A β-sheet face poses a mixed chemical problem: a binder must cover exposed nonpolar side chains while accommodating the hydroxyl, imidazole and charged groups among them. The site considered here was such a face, on bacterial holo-[acyl-carrier-protein] synthase, and the binder was a helical miniprotein of 68 residues. All structures and effects on binding were computed, and none was tested experimentally.

Target sequence: MIVGIGVDIVDVGRVKDLLDRYRDRFVRRVFTDVEAGYARRSVREAERLAGRFAVKEAVLKAFGTGKSQGILWRDVETIRGAMGKPEVKLYGNAYTYMKKLKAGRIHVSITHDGGKAVAFVIIETEGMSA

Starting binder: GLSEEEKRRKRRFYRRTLAQIRQWKRMVKSLLENGNIDDEDERRNLKATGARLDYLEPRVERLLAAVQ

Binder helix 1 lay across the target's N-terminal segment and Phe120, while helix 2 followed the strands bearing target His107 to His112 and Phe120 to Glu124. Each candidate carried one substitution and was compared with the baseline, the best design up to that point.

The first candidate was W24Q, whose predicted affinity fell far below that of the starting design. In helix 1, Trp24 had covered target Ile5, Gly6, Val7 and Phe120, and with glutamine the binder could not be placed reliably. In this sequence context, the interface apparently could not spare the broad indole surface.

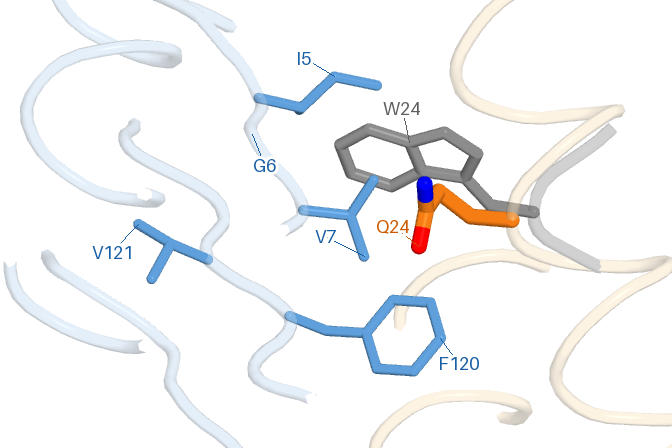
W24Q is overlaid on the baseline pose, with the old side chain in gray, the new one in orange, and target Ile5, Gly6, Val7 and Phe120 in blue. Throughout, dashed lines are the polar contacts of just the one model drawn; a bond that most other predictions lack is treated as absent in the text.

For the T49S candidate, modeled binding strength shrank sharply. Thr49 in helix 2 had hydrogen-bonded to target His107 and Ser109 while resting against Phe120, and the variant gave no dependable complex. Serine keeps the hydroxyl, which suggested that threonine's methyl group mattered for packing or for orienting that hydroxyl.

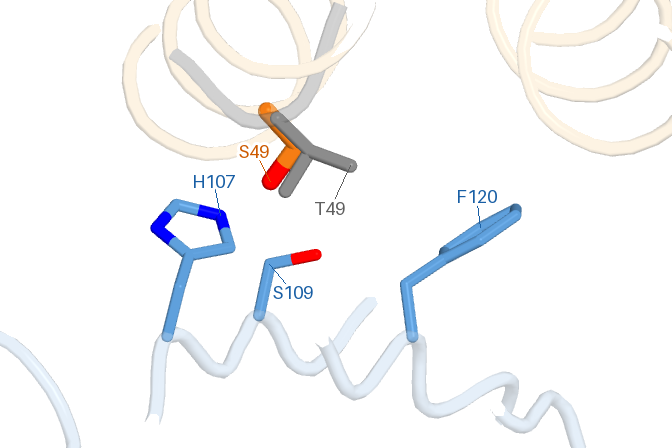
T49S is overlaid on the baseline pose beside target His107, Ser109 and Phe120.

In the computational screen, E42T was predicted to weaken binding greatly. Glu42, early in helix 2, had lain against target Thr111 and His112, hydrogen-bonding to both the backbone and side chain of the histidine. No credible binding mode remained, perhaps because threonine lacks the reach and charge of glutamate.

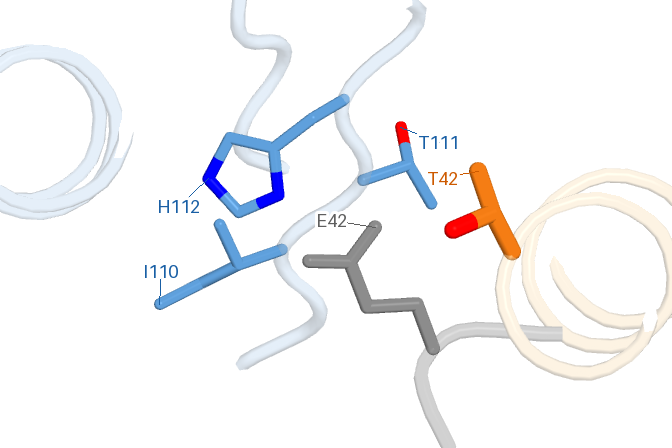
E42T is shown with target Ile110, Thr111 and His112.

The helix 2 substitution R52N weakened computed binding severely. Binder Arg52 had contacted target Ile122 and formed a salt bridge with Glu124, despite the like charge of target Arg105 nearby. The variant's placement was uncertain, but a short, neutral asparagine could not have supplied that salt bridge.

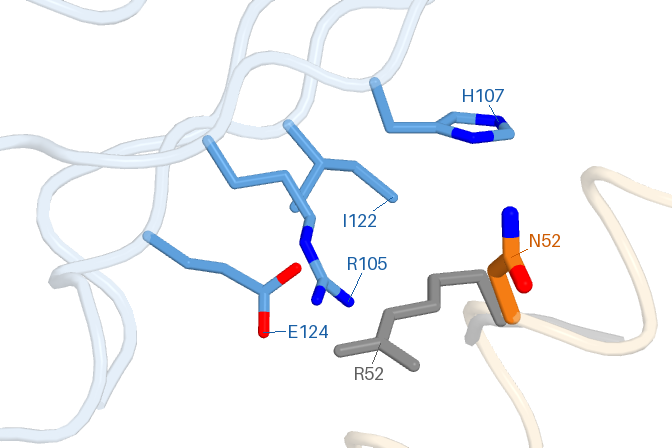
R52N is overlaid on the baseline pose near target Arg105, Ile122 and Glu124.

With T49R, expected affinity was much lower than for the baseline. No reliable arrangement replaced the threonine's contacts with target His107, Ser109 and Phe120. A long, charged side chain probably could not fit where helix 2 ran so close to the sheet.

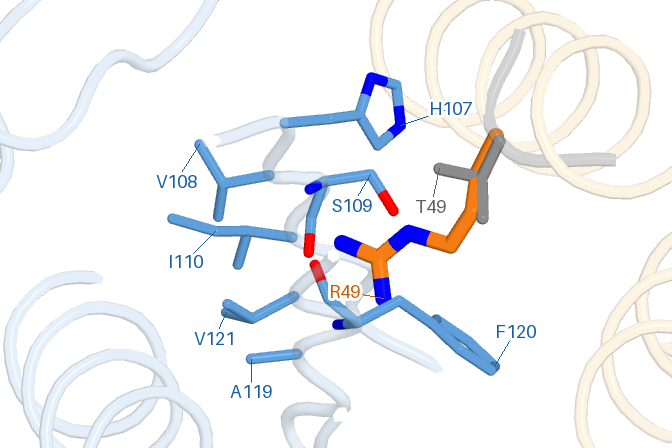
T49R is overlaid on the baseline pose among target residues including His107, Ser109 and Phe120.

For L63Q, the predicted strength of binding grew substantially. Leu63, near the end of helix 2, had only grazed target Met1, whereas glutamine settled against it. A flexible polar side chain may suit this edge of the interface, although one contact hardly accounted for so large a gain. L63Q was carried forward as the new baseline.

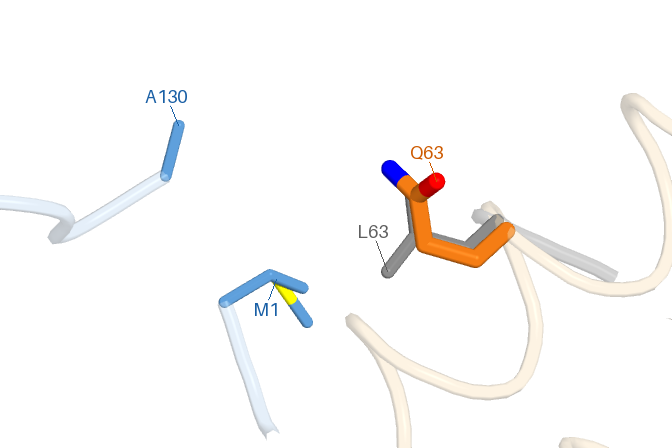
L63Q is shown with target Met1 and Ala130.

L46Q was predicted to weaken binding markedly. Leu46 in helix 2 had rested on target Phe120; glutamine instead hydrogen-bonded to target Thr111 and the Ile110 backbone, and the binder shifted. New contacts formed with target Gly84, Ser109 and Val118, but binder Met27 and Val28 left Phe120, and binder Trp24 left Ile5. The added hydrogen bonds seemingly did not repay the disrupted nonpolar packing.

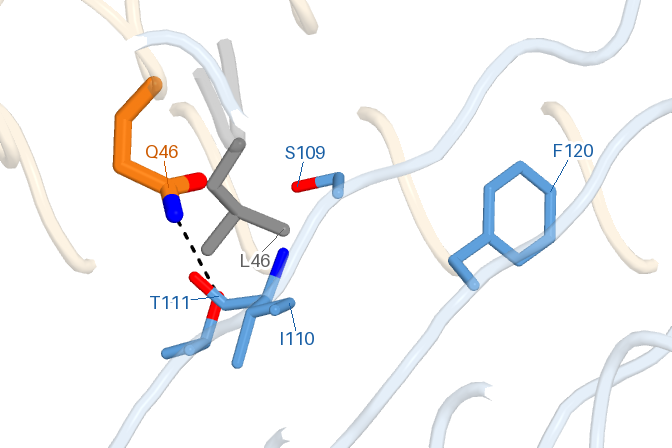
L46Q is shown with target Ser109, Ile110, Thr111 and Phe120.

The helix 1 substitution L31Q greatly weakened modeled binding. Binder Leu31 had touched target Asp113 and Phe120, and its replacement left no well-defined complex. An amide was presumably a poor substitute for hydrocarbon beside the aromatic ring.

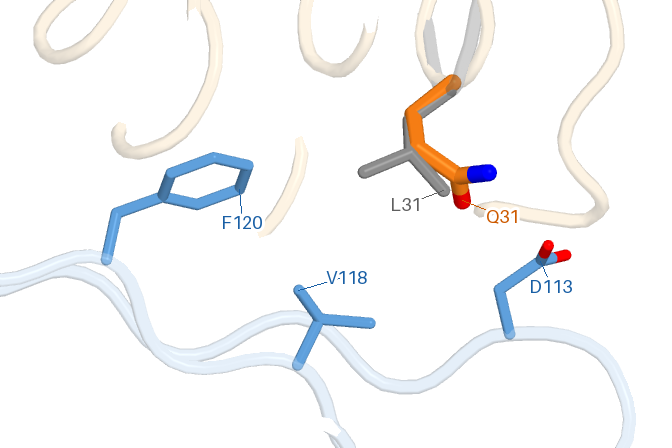
L31Q is overlaid on the baseline pose beside target Asp113, Val118 and Phe120.

Next came A48V, which lowered predicted affinity relative to the baseline. Ala48 in helix 2 had made no persistent contact, and valine reached target His107. However, binder Leu56 lost a contact that it had made with target Glu124 in the baseline, and binder Gln63 lost Met1. The extra bulk may have disturbed the seating of the helix farther along.

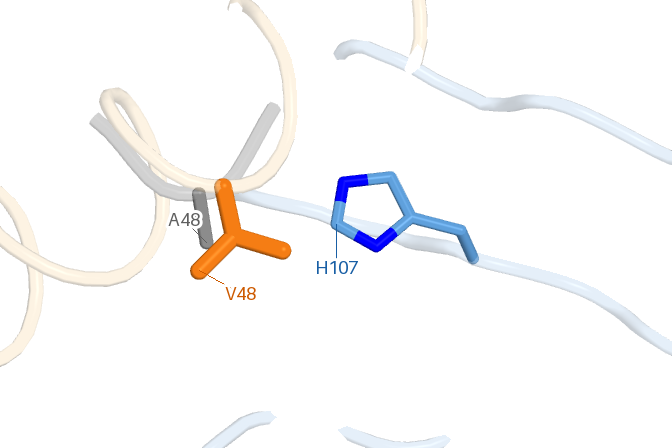
A48V is shown with target His107.

For the R52K candidate, computed binding strength declined. Lysine kept the contact with target Ile122 and the salt bridge to Glu124, and was no longer close to target Arg105, but binder Leu56 parted from Glu124. Taken with the larger loss for asparagine, this suggested that positive charge helped and that arginine's length or guanidinium group added something more.

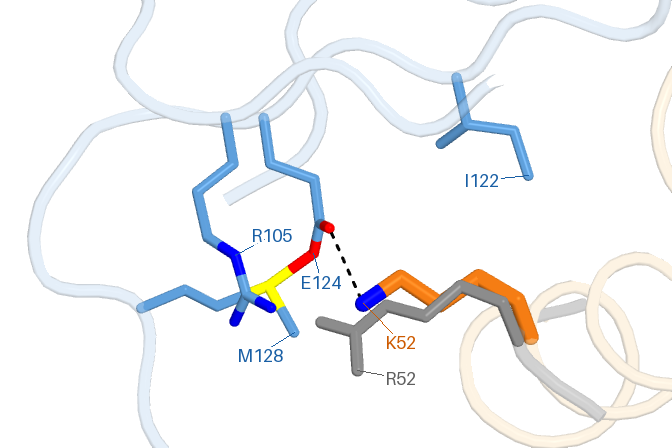
R52K is shown with target Arg105, Ile122, Glu124 and Met128.

The screen predicted far weaker binding for E42Q. In the baseline, binder Glu42 contacted target Ile110, Thr111 and His112 and retained its hydrogen bonds to the histidine; the variant could not be positioned with confidence. Glutamine has nearly the same size, so the carboxylate itself appeared to be important.

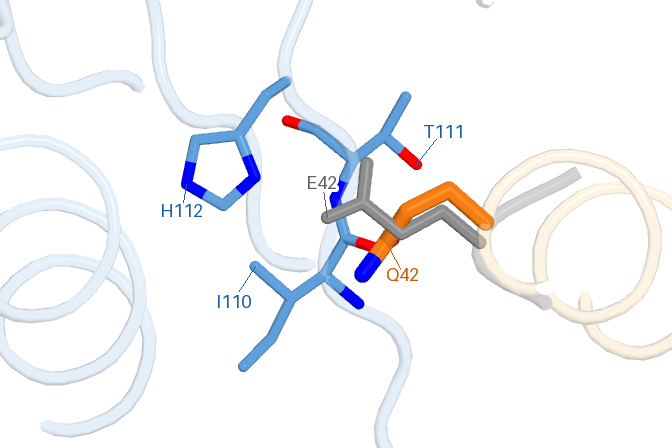
E42Q is overlaid on the baseline pose beside target Ile110, Thr111 and His112.

The helix 1 substitution W24Q, now made alongside Gln63, strengthened predicted binding. Glutamine gave up the tryptophan's contact with target Gly6 but kept Ile5, Val7 and Phe120. Binder Met27 also reached target Val7, and binder Leu31 reached Val118, so the smaller residue may have let its neighbors approach the sheet. The contacts did not explain why a distant change at position 63 reversed the earlier result. W24Q/L63Q became the baseline.

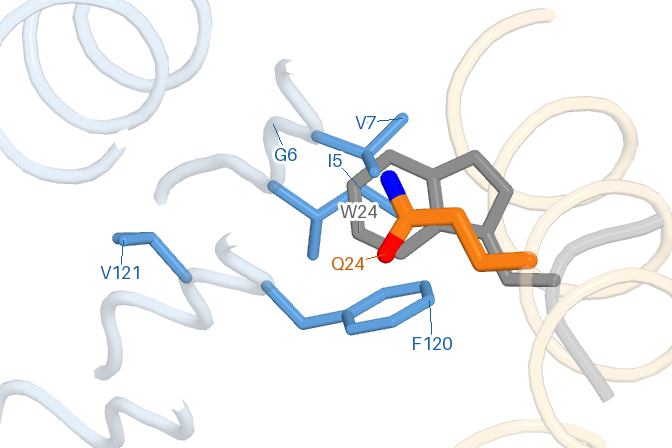
W24Q is shown with target Ile5, Gly6, Val7 and Phe120.

With L46V, modeled affinity dropped far below the new baseline. Valine touched target Thr111 instead of Phe120. Binder Glu42 gained a hydrogen bond to Thr111 but lost its packing against His112, while binder Leu31 and Ile37 separated from target Val118 and Thr111, respectively. Like glutamine, valine failed to maintain the Phe120 contact, implying that both leucine's length and its nonpolar character counted.

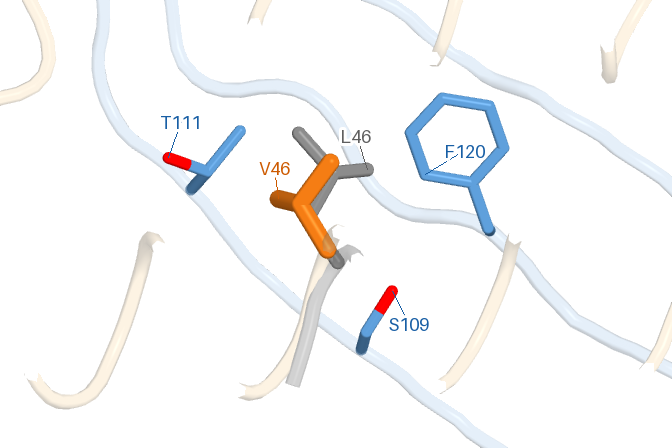
L46V is shown with target Ser109, Thr111 and Phe120.

For E42L, the expected strength of binding fell steeply. The model offered no trustworthy replacement for the glutamate's contacts with target Ile110, Thr111 and His112. A leucine side chain cannot form hydrogen bonds, and the result agreed with those for threonine and glutamine in pointing to a need for a charged acceptor.

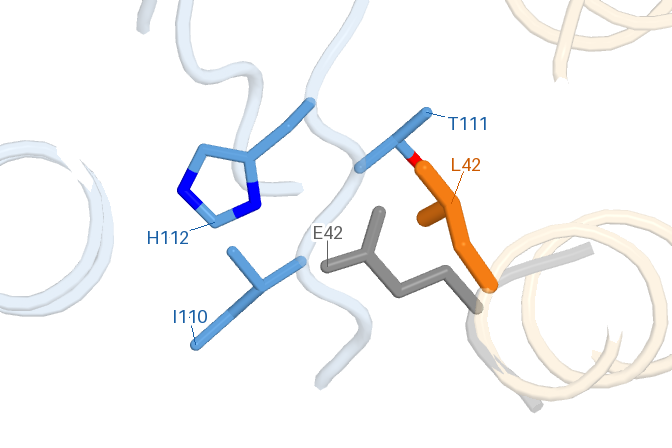
E42L is overlaid on the baseline pose beside target Ile110, Thr111 and His112.

Q20T was predicted to weaken binding. Both glutamine and threonine at this helix 1 position lay against target Ile5, so the contacts did not explain the loss. The lower helix propensity of β-branched threonine was one possible cause.

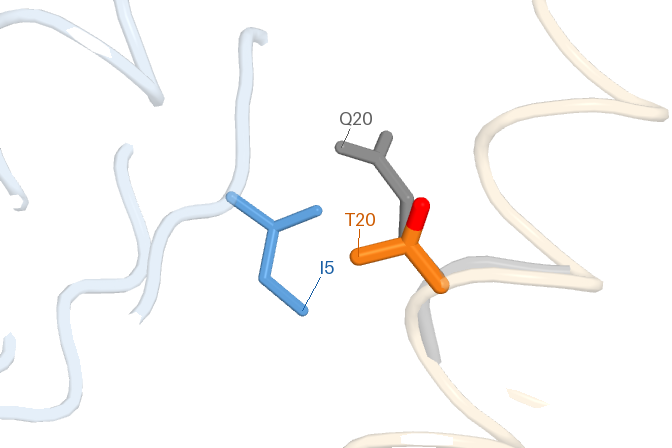
Q20T is shown with target Ile5.

The helix 1 substitution V28S sharply weakened computed binding. Serine still touched target Phe120, as valine had, and no contacts changed elsewhere. The penalty may therefore have come from the nature of that contact, with a small polar group covering the ring less well than valine's methyl groups.

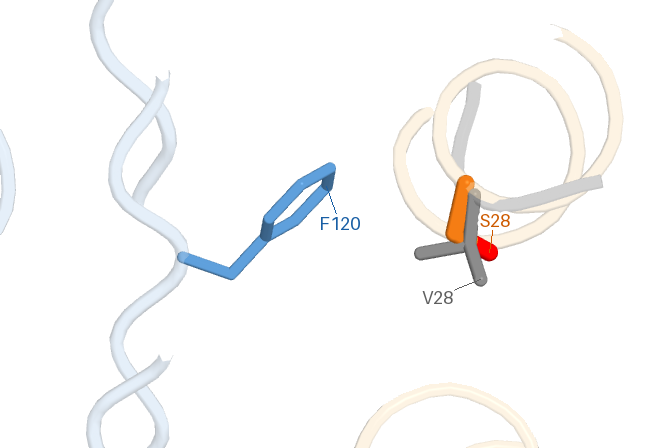
V28S is shown with target Phe120.

With T49E, predicted affinity was greatly lowered. In the baseline, binder Thr49 hydrogen-bonded to target Ser109 and touched Phe120; glutamate kept Phe120 and added Ile122 but lost the hydrogen bond. Binder Arg52 gained a hydrogen bond to target His107, while binder Gln63 lost Met1. Together with serine and arginine, this suggested a position closely fitted to threonine's size and hydroxyl.

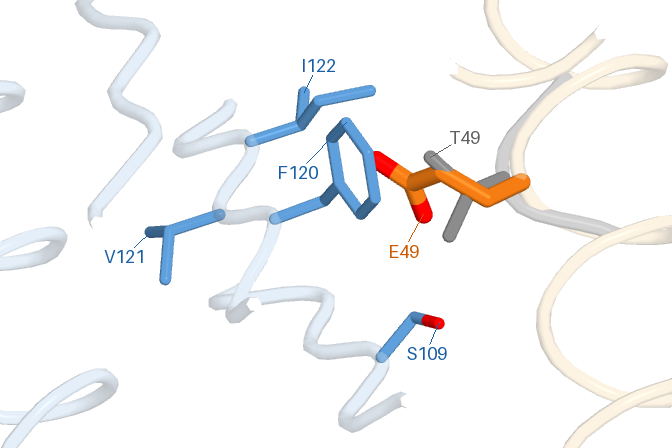
T49E is shown with target Ser109, Phe120, Val121 and Ile122.

The best design overall was W24Q/L63Q, which had a confidently modeled interface and was predicted to bind far better than the starting binder.

Final binder: GLSEEEKRRKRRFYRRTLAQIRQQKRMVKSLLENGNIDDEDERRNLKATGARLDYLEPRVERQLAAVQ

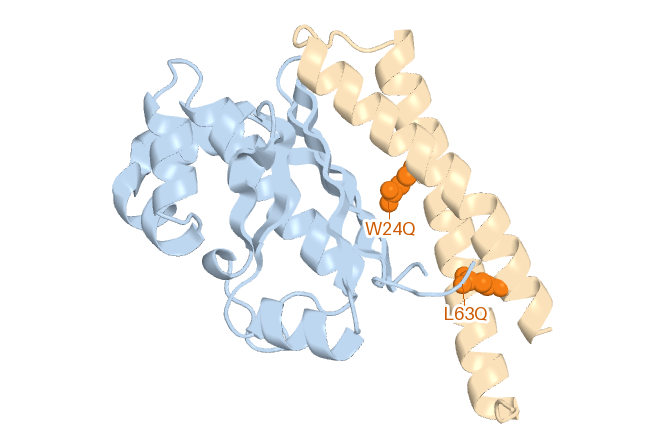
The final complex is shown with the target in pale blue, the binder in pale orange, and the W24Q/L63Q side chains as orange spheres.

The predictions favored a binder that surrounded target Phe120 with nonpolar side chains, notably Val28, Leu31 and Leu46. Polar replacements at these positions were strongly disfavored, as was shortening Leu46. Binder Phe13, Thr17, Ile21, Met27, Leu53 and Leu56 extended the packing over the target's N-terminal segment and Ile122, although they were not varied. Around this core, the preferred polar residues were specific: glutamate at binder position 42 for target His112, threonine at 49 for Ser109, and arginine, ahead of lysine, at 52 for Glu124.

Glutamine was favored at binder position 63 beside target Met1, over threonine at 20, and over tryptophan at 24 only once Gln63 was present, so a substitution rejected in one background could merit another test in the next. Alanine was preferred to the bulkier valine at 48. The models argued against gaining a new contact or hydrogen bond at the expense of the packing around Phe120 or of the established polar pairs.